A binder for this site has to satisfy lysine and arginine charges while fitting against tyrosine rings and a stretch of small side chains, spread over helices and their connecting loops. The target is a Cro/Cl family transcriptional regulator from Halomonadaceae, and the binder is an antibody Fv. All structures and binding effects described here are computed, not measured.

Target sequence: MKKRHDGLLDWIKQASDEQISSTGTTRAYLKQIGYGNKVASPQIAVKVELASSGRVTRRGLRPDDWYVIWPELTASDSPPSNTPKLTPRQTPATTA

Starting design: VH: QITLKESGPTLVKPTQTLTLTCTFSGFSETETVAIDSWIRQPPGKALEWLASIYANDDKDYNPSLKSRLTVTKDTSKNQVVLTMTNMDPVDTATYYCARHDSDDDIYWGQGTLVTVSS VL: DIQMTQSPSSLSTSVGDRVTITCRASQDIYGDLAWYQQKPGKAPKLLIYDARHLHSGVASRFSGSGSGTDFTFTISSLQPEDVATYFCQQLFGLLTTFGQGTKLEIK

Folding the sequences together gives this model.
């Protein structure tokens, strides 16, 4: 069963020709992504996110592997962690 | 004012390889937003999609013909080339190239009749 | 594979008559269907996209309707210049497919 991306399909209907062109592809190709017949490449996924001003996200366009491609996005979603901070090593003061 | 022109042989013998070239004119620098396709139409029958090539060089082929088809693009010459191997009389058709741009417009070439016979 | 069944295969009628052509898809294609006009010796011309939307520069006597699997193309009043073959194309599937065409003639 193919996963339809209604948010992308809705955005395509409202997007200007310039916004579509800025994604590096065509309305026809983006529709195929929206129907679930093609998966957006990482490059197209980023460009669609930018062109849609975040209305359509790259995570939503690559739900199965976004965390491998953009691991930095997992950190922005995580609760604060107690990772230790590295303290710079101080050299002992020389005694005179 | 994009125009498309198919060129290649009009008569091919069975088993030969057909090579068709689509040349684009009036093309703007936005070629990265277009999909180029080859479609054929046997006399009196439905149009049949053969292959598409995308701006990112991704390619899709009609699954029933995939082993016989190759599509390539030469952007320096503004050309898309279709190669179809092992031609047979049933492949006699008018072959069209077409370009689908970002605003849902589609531009067709005039087509070229390719006859496959002994 | 999405099959498009178009009917009728040919139609002969009079100037001024209403013409109706149908396409049926073998599965739901939502509204991703186009209608084309093709005159002998000429390239196909896009008339209607997304099932219902008239392409720029196309006469208002042409219209399309339908969604899902059943689609209709209409010429409200046939003109002599409308003699052509008409066909649909589904663009929902990765493998785009076409109806067989309807050859329209004037009696």
């Amino acid at each position: 069963m193919k996963k339809r991306h209604d948010g992308l399909l809705d955005w395509i209907k409202q997007a200007s020709d310039e916004q579509i062109s800025s994604t590096g592809t065509t309305r026809a190709y983006l529709k195929q992504i929206g129907y679930g017949n093609k998966v957006a490449s990482p490059q197209i996924a980023v460009k669609v996110e930018l062109a849609s001003s975040g209305r359509v996200t790259r995570r939503g366009l690559r739900p199965d592997d976004w965390y491998v491609i953009w691991p930095e996005l997992t950190a922005s979603d995580s609760p604060p962690s107690n990772t230790p901070k590295l303290t710079p090593r101080q050299t002992p003061a020389t005694t005179a | 004012q994009i125009t498309l022109k198919e060129s290649g042989p009009t008569l091919v013998k069975p088993t030969q390889t057909l090579t068709l070239t689509c040349t684009f004119s009036g093309f703007s620098e936005t070629e990265t937003v277009a999909i180029d396709s080859w479609i054929r139409q046997p006399p009196g029958k439905a149009l049949e999609w053969l292959a598409s090539i995308y701006a990112n060089d991704d390619k899709d082929y009609n699954p029933s013909l995939k082993s016989r088809l190759t599509v390539t693009k030469d952007t320096s010459k503004n050309q898309v080339v279709l190669t179809m191997t092992n031609m047979d009389p049933v492949d006699t058709a008018t072959y069209y190239c077409a370009r689908h741009d970002s605003d849902d417009d589609i531009y067709w070439g005039q087509g070229t009749l390719v006859t496959v016979s002994s | 594979d999405i099959q498009m069944t178009q009917s009728p295969s040919s139609l002969s009628t009079s100037v001024g008559d209403r013409v109706t052509i149908t396409c049926r898809a073998s599965q739901d294609i939502y509204g991703d269907l186009a209608w084309y006009q093709q005159k002998p010796g000429k390239a196909p011309k896009l008339l209607i996209y997304d099932a219902r939307h008239l392409h720029s520069g196309v006469a208002s006597r042409f219209s399309g309707s339908g969604s899902g699997t059943d689609f209709t193309f209409t010429i409200s009043s046939l003109q002599p210049e409308d003699v052509a073959t008409y066909f649909c194309q589904q663009l929902f599937g990765l493998l785009t497919t076409f109806g067989q065409g309807t050859k329209l003639e004037i009696k």

Residues are numbered sequentially along each chain, without an antibody numbering scheme. Binder residues are labelled heavy-chain or light-chain.

## Step 1: Two aspartates

Heavy-chain D103→S with light-chain D32→E is predicted to be neutral relative to the starting design. The serine replaces a close approach of like charges with a hydrogen bond to target D17. The longer glutamate keeps the aspartate's hydrogen bond and packing with target Y35 and reaches target K31 for a salt bridge. These contacts look favorable and do not explain the lack of gain. Neither edit is kept.

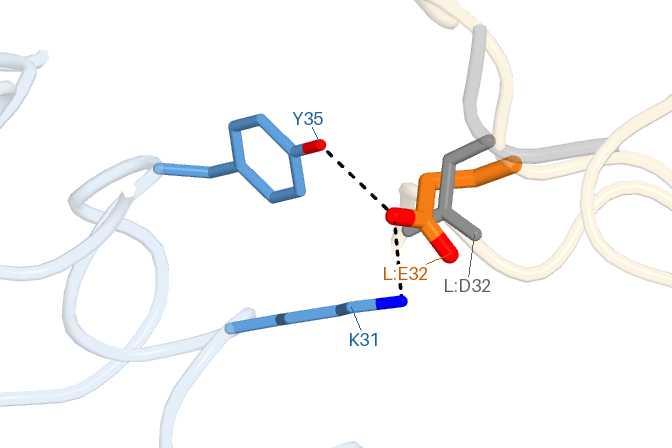
Light-chain D32→E, with the old side chain in gray, the new one in orange, and target K31 and Y35 in blue. The close-ups each come from a single predicted structure, whose polar contacts are dashed; a bond that most other predictions lack is treated as absent in the text.

## Step 2: Heavy-chain positions 33 and 102

Heavy-chain V33→I and S102→A together are predicted to strengthen binding. In CDR-H1, valine rests against target T25, and isoleucine extends that contact to G24. In CDR-H3, alanine, like serine, only grazes the target around I20 and T25 to R27. An extra methyl group plausibly fills space beside the glycine, though removing the serine hydroxyl may also matter. Both edits are carried forward.

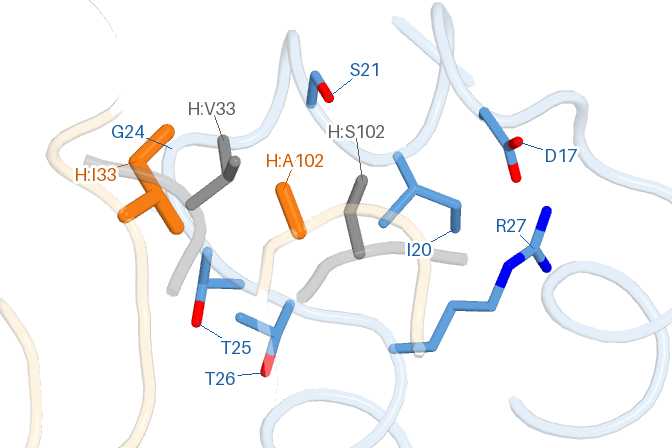
Heavy-chain V33→I and S102→A beside target I20, S21 and G24 to R27.

## Step 3: Edits in three loops

The combination of heavy-chain I35→E, heavy-chain D103→A and light-chain L91→T leaves predicted affinity about level with the best design so far. Glutamate loosens the isoleucine's packing against target T26, A28 and Y29, and the threonine variant lacks the leucine's backbone hydrogen bond to target Q32. Alanine removes the negative charge next to target D17, so losses and relief may cancel. The edits are set aside.

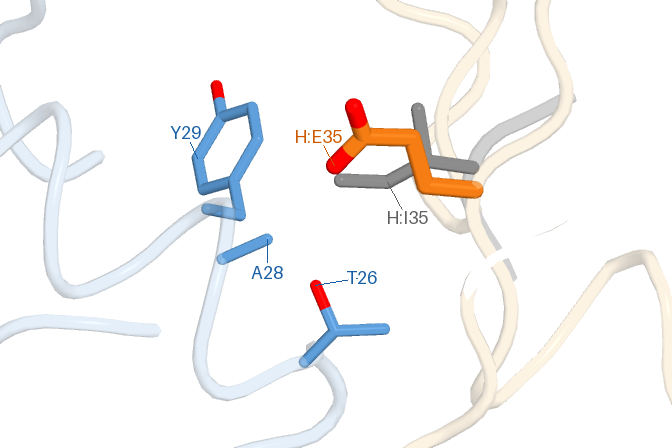
Heavy-chain I35→E with target T26, A28 and Y29.

## Step 4: Aromatic side chains

Heavy-chain I33→Y and D60→W, with light-chain D32→W, are predicted to weaken binding greatly. The old residues supply, respectively, packing against target G24 and T25, a salt bridge to K38 and a hydrogen bond to Y35. The variant cannot be placed reliably, so its contacts are unknown. Crowding by the rings and loss of charge pairing are both plausible causes, and none of the edits is kept.

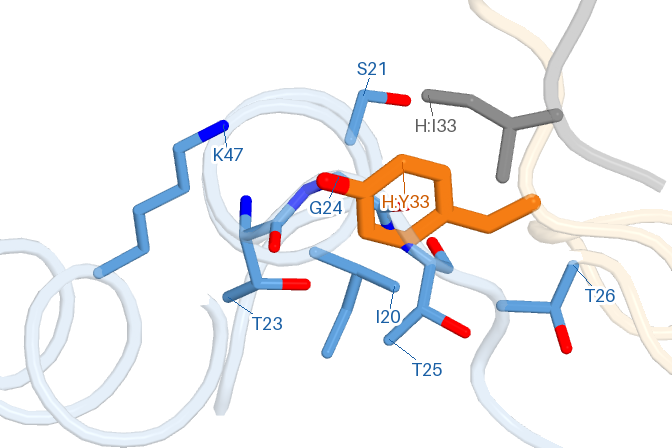
Heavy-chain I33→Y, laid onto the earlier design's pose, near target G24, T25 and T26.

## Step 5: Arginine and glutamine

Pairing heavy-chain Y54→R with light-chain G93→Q is expected to hurt severely. The tyrosine lies against target Y29 and K38, while the glycine skims Q32 and N37. No dependable pose emerges for the variant. Arginine may be repelled by the target lysine, and glutamine may need room that glycine does not. Both are dropped.

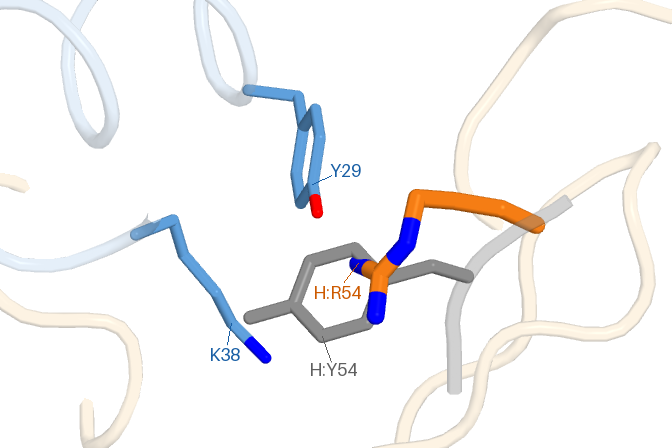
Heavy-chain Y54→R with target Y29 and K38.

## Step 6: Across the heavy-chain loops

With heavy-chain A34→Y, Y54→W and D101→V, predicted affinity is lower. Tryptophan retains contact with target Y29 and K38 and adds A28. The new tyrosine, like alanine, only brushes target T26, and the valine has no steady partner. Meanwhile, heavy-chain I35 loses its packing against target T26 and Y29, as does heavy-chain D103 against target D17. The added bulk may unseat its neighbors, and the edits are not retained.

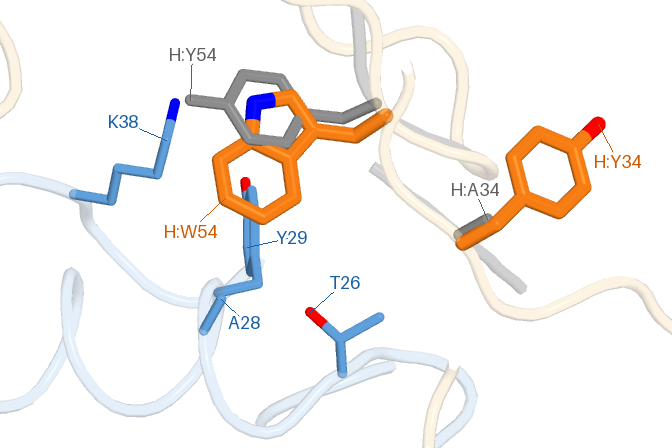
Heavy-chain Y54→W and A34→Y with target T26, A28, Y29 and K38.

## Step 7: Around target K38

Heavy-chain D58→I and D60→S, plus light-chain L94→P, are predicted to destabilize the complex greatly. The aspartates form salt bridges with target K38, and the leucine sits against Q32, N37 and K38. The variant's placement is uncertain, but neither isoleucine nor serine can offer the lysine a countercharge. Proline may also distort CDR-L3. The best design so far is unchanged.

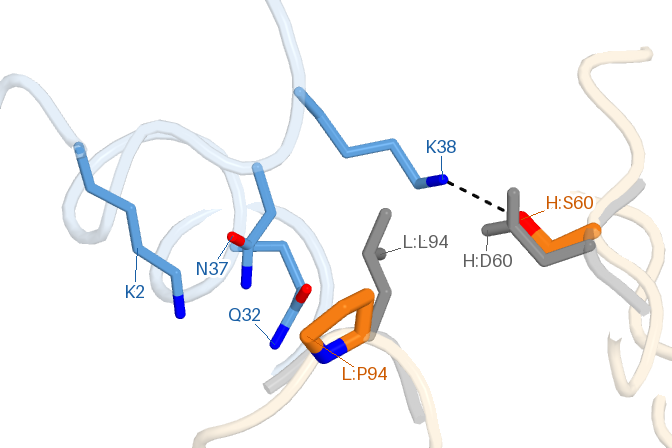
Light-chain L94→P and heavy-chain D60→S near target Q32, N37 and K38.

## Step 8: Serine, glycine and glutamate

Heavy-chain A55→S and D104→G with light-chain D32→E are predicted to be deleterious. Serine gains only a glancing contact with target G24, while glycine gives up the aspartate's packing against target R27. Glutamate again bridges to target K31 and holds Y35. Losing an acid beside the arginine, or loosening CDR-H3, may account for the cost. All three are discarded.

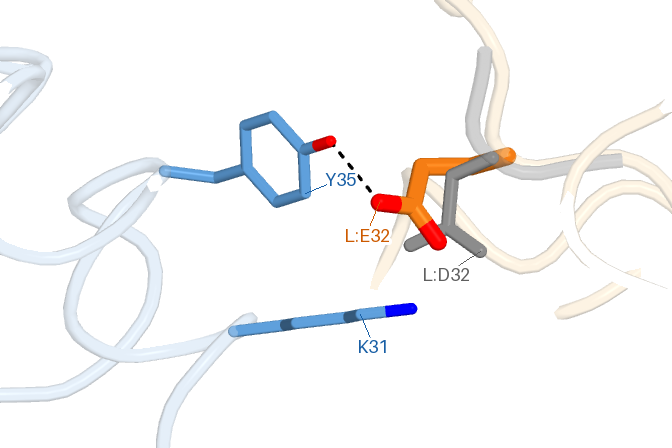
Light-chain D32→E beside target K31 and Y35.

## Step 9: The first loop of each chain

Predicted affinity is much lower with heavy-chain I33→Y and light-chain Y30→K. Beforehand, the isoleucine covers target G24 and T25, and the light-chain tyrosine lies against target R4. Afterward, there is no trustworthy pose. As in step 4, a ring at heavy-chain 33 may be too large, but lysine near an arginine could also be responsible. Neither edit goes forward.

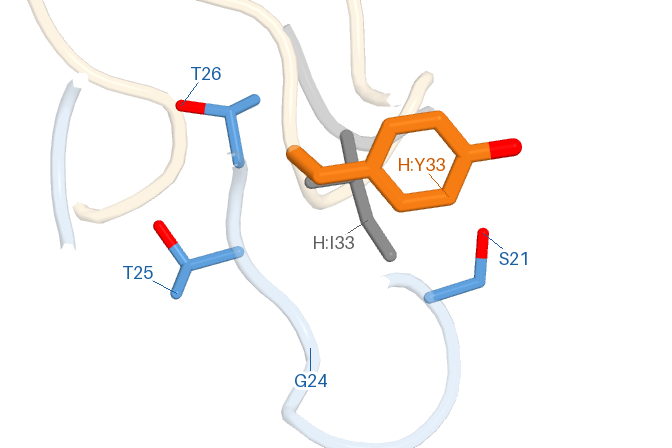
Heavy-chain I33→Y with target S21, G24, T25 and T26.

## Step 10: Light-chain positions 30 and 91

Light-chain Y30→D and L91→Y are expected to hurt. Despite its complementary charge, aspartate makes only marginal contact with target R4, suggesting that the ring's broad surface suits this arginine better. The new tyrosine preserves the backbone hydrogen bond to target Q32, but neighboring light-chain F92 loses its own to target N37. The pair is not kept.

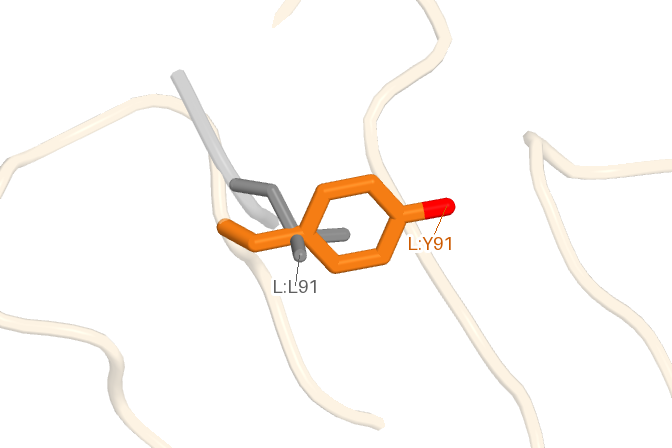
Light-chain L91→Y, with no target residue near enough to be drawn.

## Step 11: Charges in CDR-H2 and CDR-H3

Heavy-chain N56→R, D58→S and D104→G are predicted to weaken binding sharply. The original residues lightly contact target Y29, form a salt bridge with K38 and rest against R27, respectively. The new contacts cannot be assigned with confidence. Removing acids and adding an arginine probably suits this basic surface poorly, and the edits are dropped.

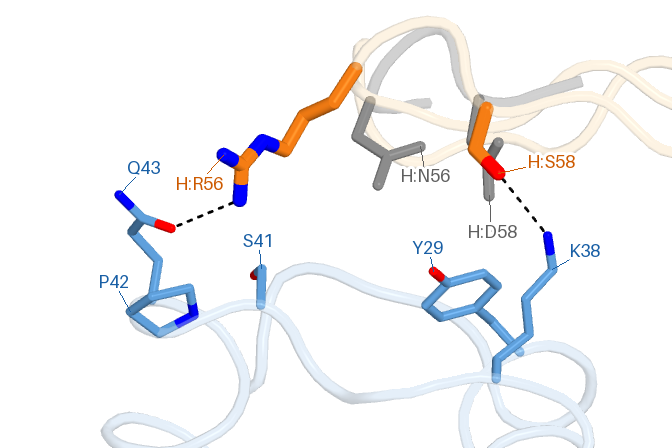
Heavy-chain N56→R and D58→S near target Y29, K38 and S41 to Q43.

## Step 12: The third loop of each chain

Heavy-chain D101→L and I106→E, with light-chain L94→I, are predicted to strengthen binding greatly. The new leucine, like the aspartate, only grazes target T26, and neither residue at heavy-chain 106 has a steady target contact. The light-chain isoleucine keeps the packing against target N37 and K38 but not Q32.

Elsewhere, heavy-chain D58 gains packing against target Y29 as heavy-chain I35 loses it, and heavy-chain D104 meets target R27 through a salt bridge, without its earlier packing. These changes do not readily explain so large a gain. An indirect effect on the shape of CDR-H3 is possible, but no edit can be singled out. All three join the best design so far.

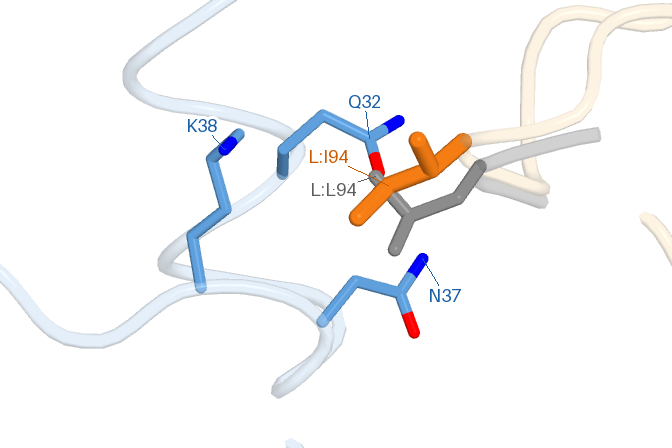
Light-chain L94→I with target Q32, N37 and K38.

## Step 13: An earlier pair in a new setting

Heavy-chain D103→S and light-chain D32→E, the edits of step 1, are now predicted to be deleterious. Glutamate still adds a salt bridge to target K31 while holding Y35. This time, however, serine loses touch with target D17, and heavy-chain D104 loses its salt bridge to target R27. The effect of these edits seems to depend on the surrounding loop. Neither is adopted.

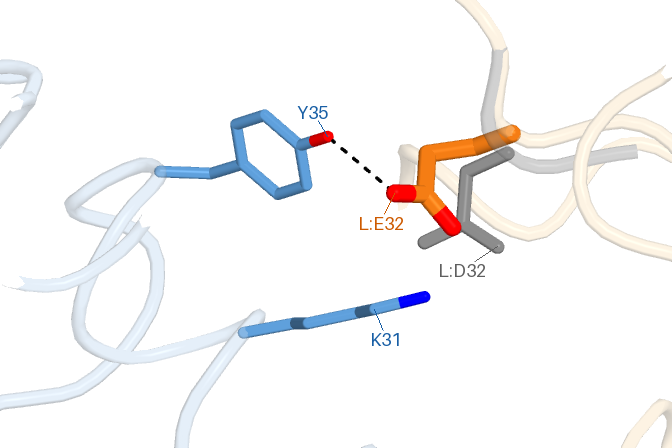
Light-chain D32→E shown with target K31 and Y35.

## Step 14: Histidine and isoleucine

Heavy-chain Y54→H with light-chain G93→I is predicted to destabilize the complex severely. The smaller histidine ring still meets target Y29 but no longer lies against K38. Isoleucine, like glycine, only skims target Q32 and N37. Lost cover over the lysine or strain from replacing glycine could be the cause, and since step 5 changes the same positions, the two remain unseparated. Both edits are discarded.

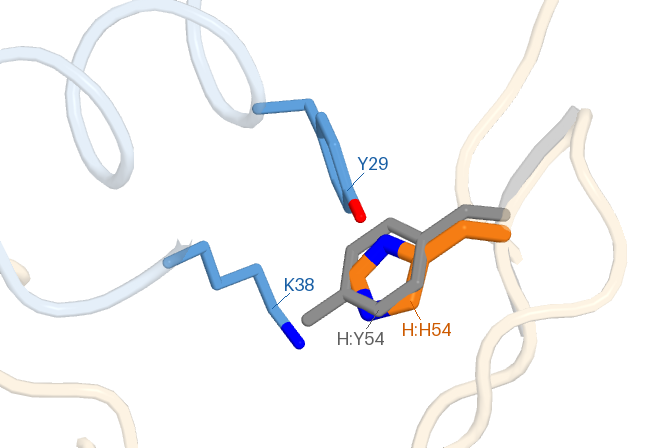
Heavy-chain Y54→H beside target Y29 and K38.

## Step 15: Light-chain positions 32 and 91

Light-chain D32→E and L91→T are expected to make little difference. Glutamate adds packing and a salt bridge with target K31, and threonine retains the hydrogen bond to target Q32, which uses the binder's backbone. Light-chain Y30 gains contact with target Y35, while heavy-chain I35 loses its packing against target A28. The changes may offset one another, and the edits are not kept.

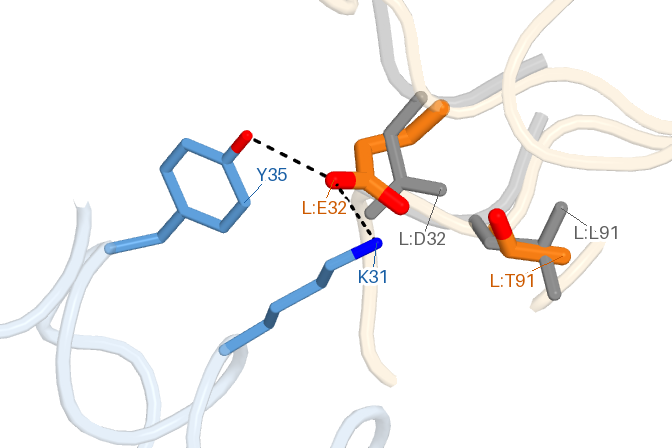
Light-chain D32→E and L91→T with target K31 and Y35.

## Step 16: Prolines and a threonine

Light-chain Y30→P, F92→P and I94→T give a far lower predicted affinity. The pose shifts, with light-chain 30 moving from target R4 to Y35, and light-chain 94 from target N37 and K38 to Q32. Light-chain 92 loses its packing against target Y35 and its backbone hydrogen bonds to Q32 and N37, perhaps because proline constrains the loop and lacks an amide hydrogen. New salt bridges form to target K31, but the one to R27 disappears. The edits are dropped.

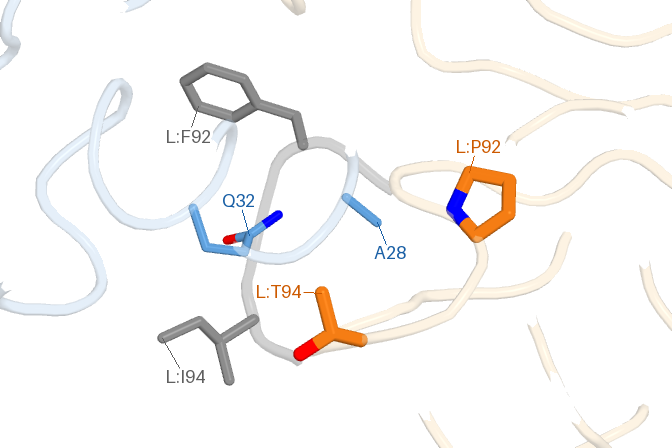
Light-chain I94→T and F92→P near target A28 and Q32, with the old binder laid onto the new pose.

## What the target wants

The best design overall comes from step 12. It carries heavy-chain V33→I, D101→L, S102→A and I106→E, and light-chain L94→I. Its predicted affinity is much higher than at the start, and its interface is modelled with confidence.

Final design: VH: QITLKESGPTLVKPTQTLTLTCTFSGFSETETIAIDSWIRQPPGKALEWLASIYANDDKDYNPSLKSRLTVTKDTSKNQVVLTMTNMDPVDTATYYCARHLADDDEYWGQGTLVTVSS VL: DIQMTQSPSSLSTSVGDRVTITCRASQDIYGDLAWYQQKPGKAPKLLIYDARHLHSGVASRFSGSGSGTDFTFTISSLQPEDVATYFCQQLFGILTTFGQGTKLEIK

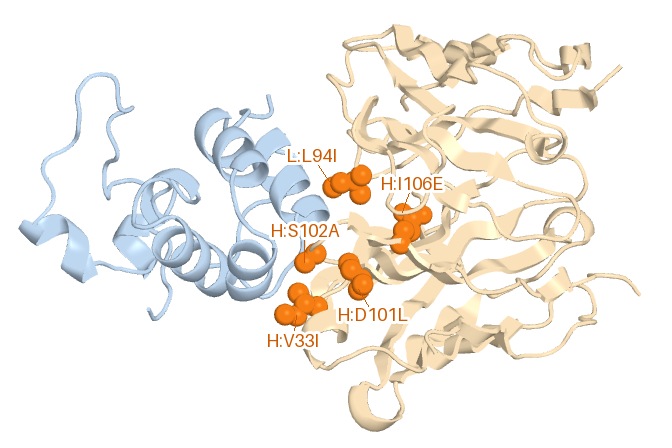
The final complex, with the target in pale blue, the binder in pale orange and side chains that differ from the start as orange spheres.

The predictions favor surrounding target K38 with acids at heavy-chain 58 and 60, tyrosine at heavy-chain 54 and a branched hydrophobic residue at light-chain 94. Aspartates at heavy-chain 104 and light-chain 50 pair with target R27 and K31. Aliphatic residues at heavy-chain 33, 35 and 102 fit target G24 to T26 and A28. Light-chain Y30 covers target R4, light-chain D32 and F92 hold target Y35, and the CDR-L3 backbone hydrogen-bonds to target Q32 and N37. Heavy-chain L101 and E106 make little or no contact but are favored as a set with light-chain I94.

Because the edits come in groups, the cautions are inferences. The predictions disfavor variants that strip acids from around target K38 or R27, put tyrosine at heavy-chain 33, replace heavy-chain Y54 or light-chain Y30 or G93, or introduce proline into CDR-L3. An added salt bridge is no guarantee either: light-chain D32→E reaches target K31 every time, yet no variant carrying it is predicted to bind better.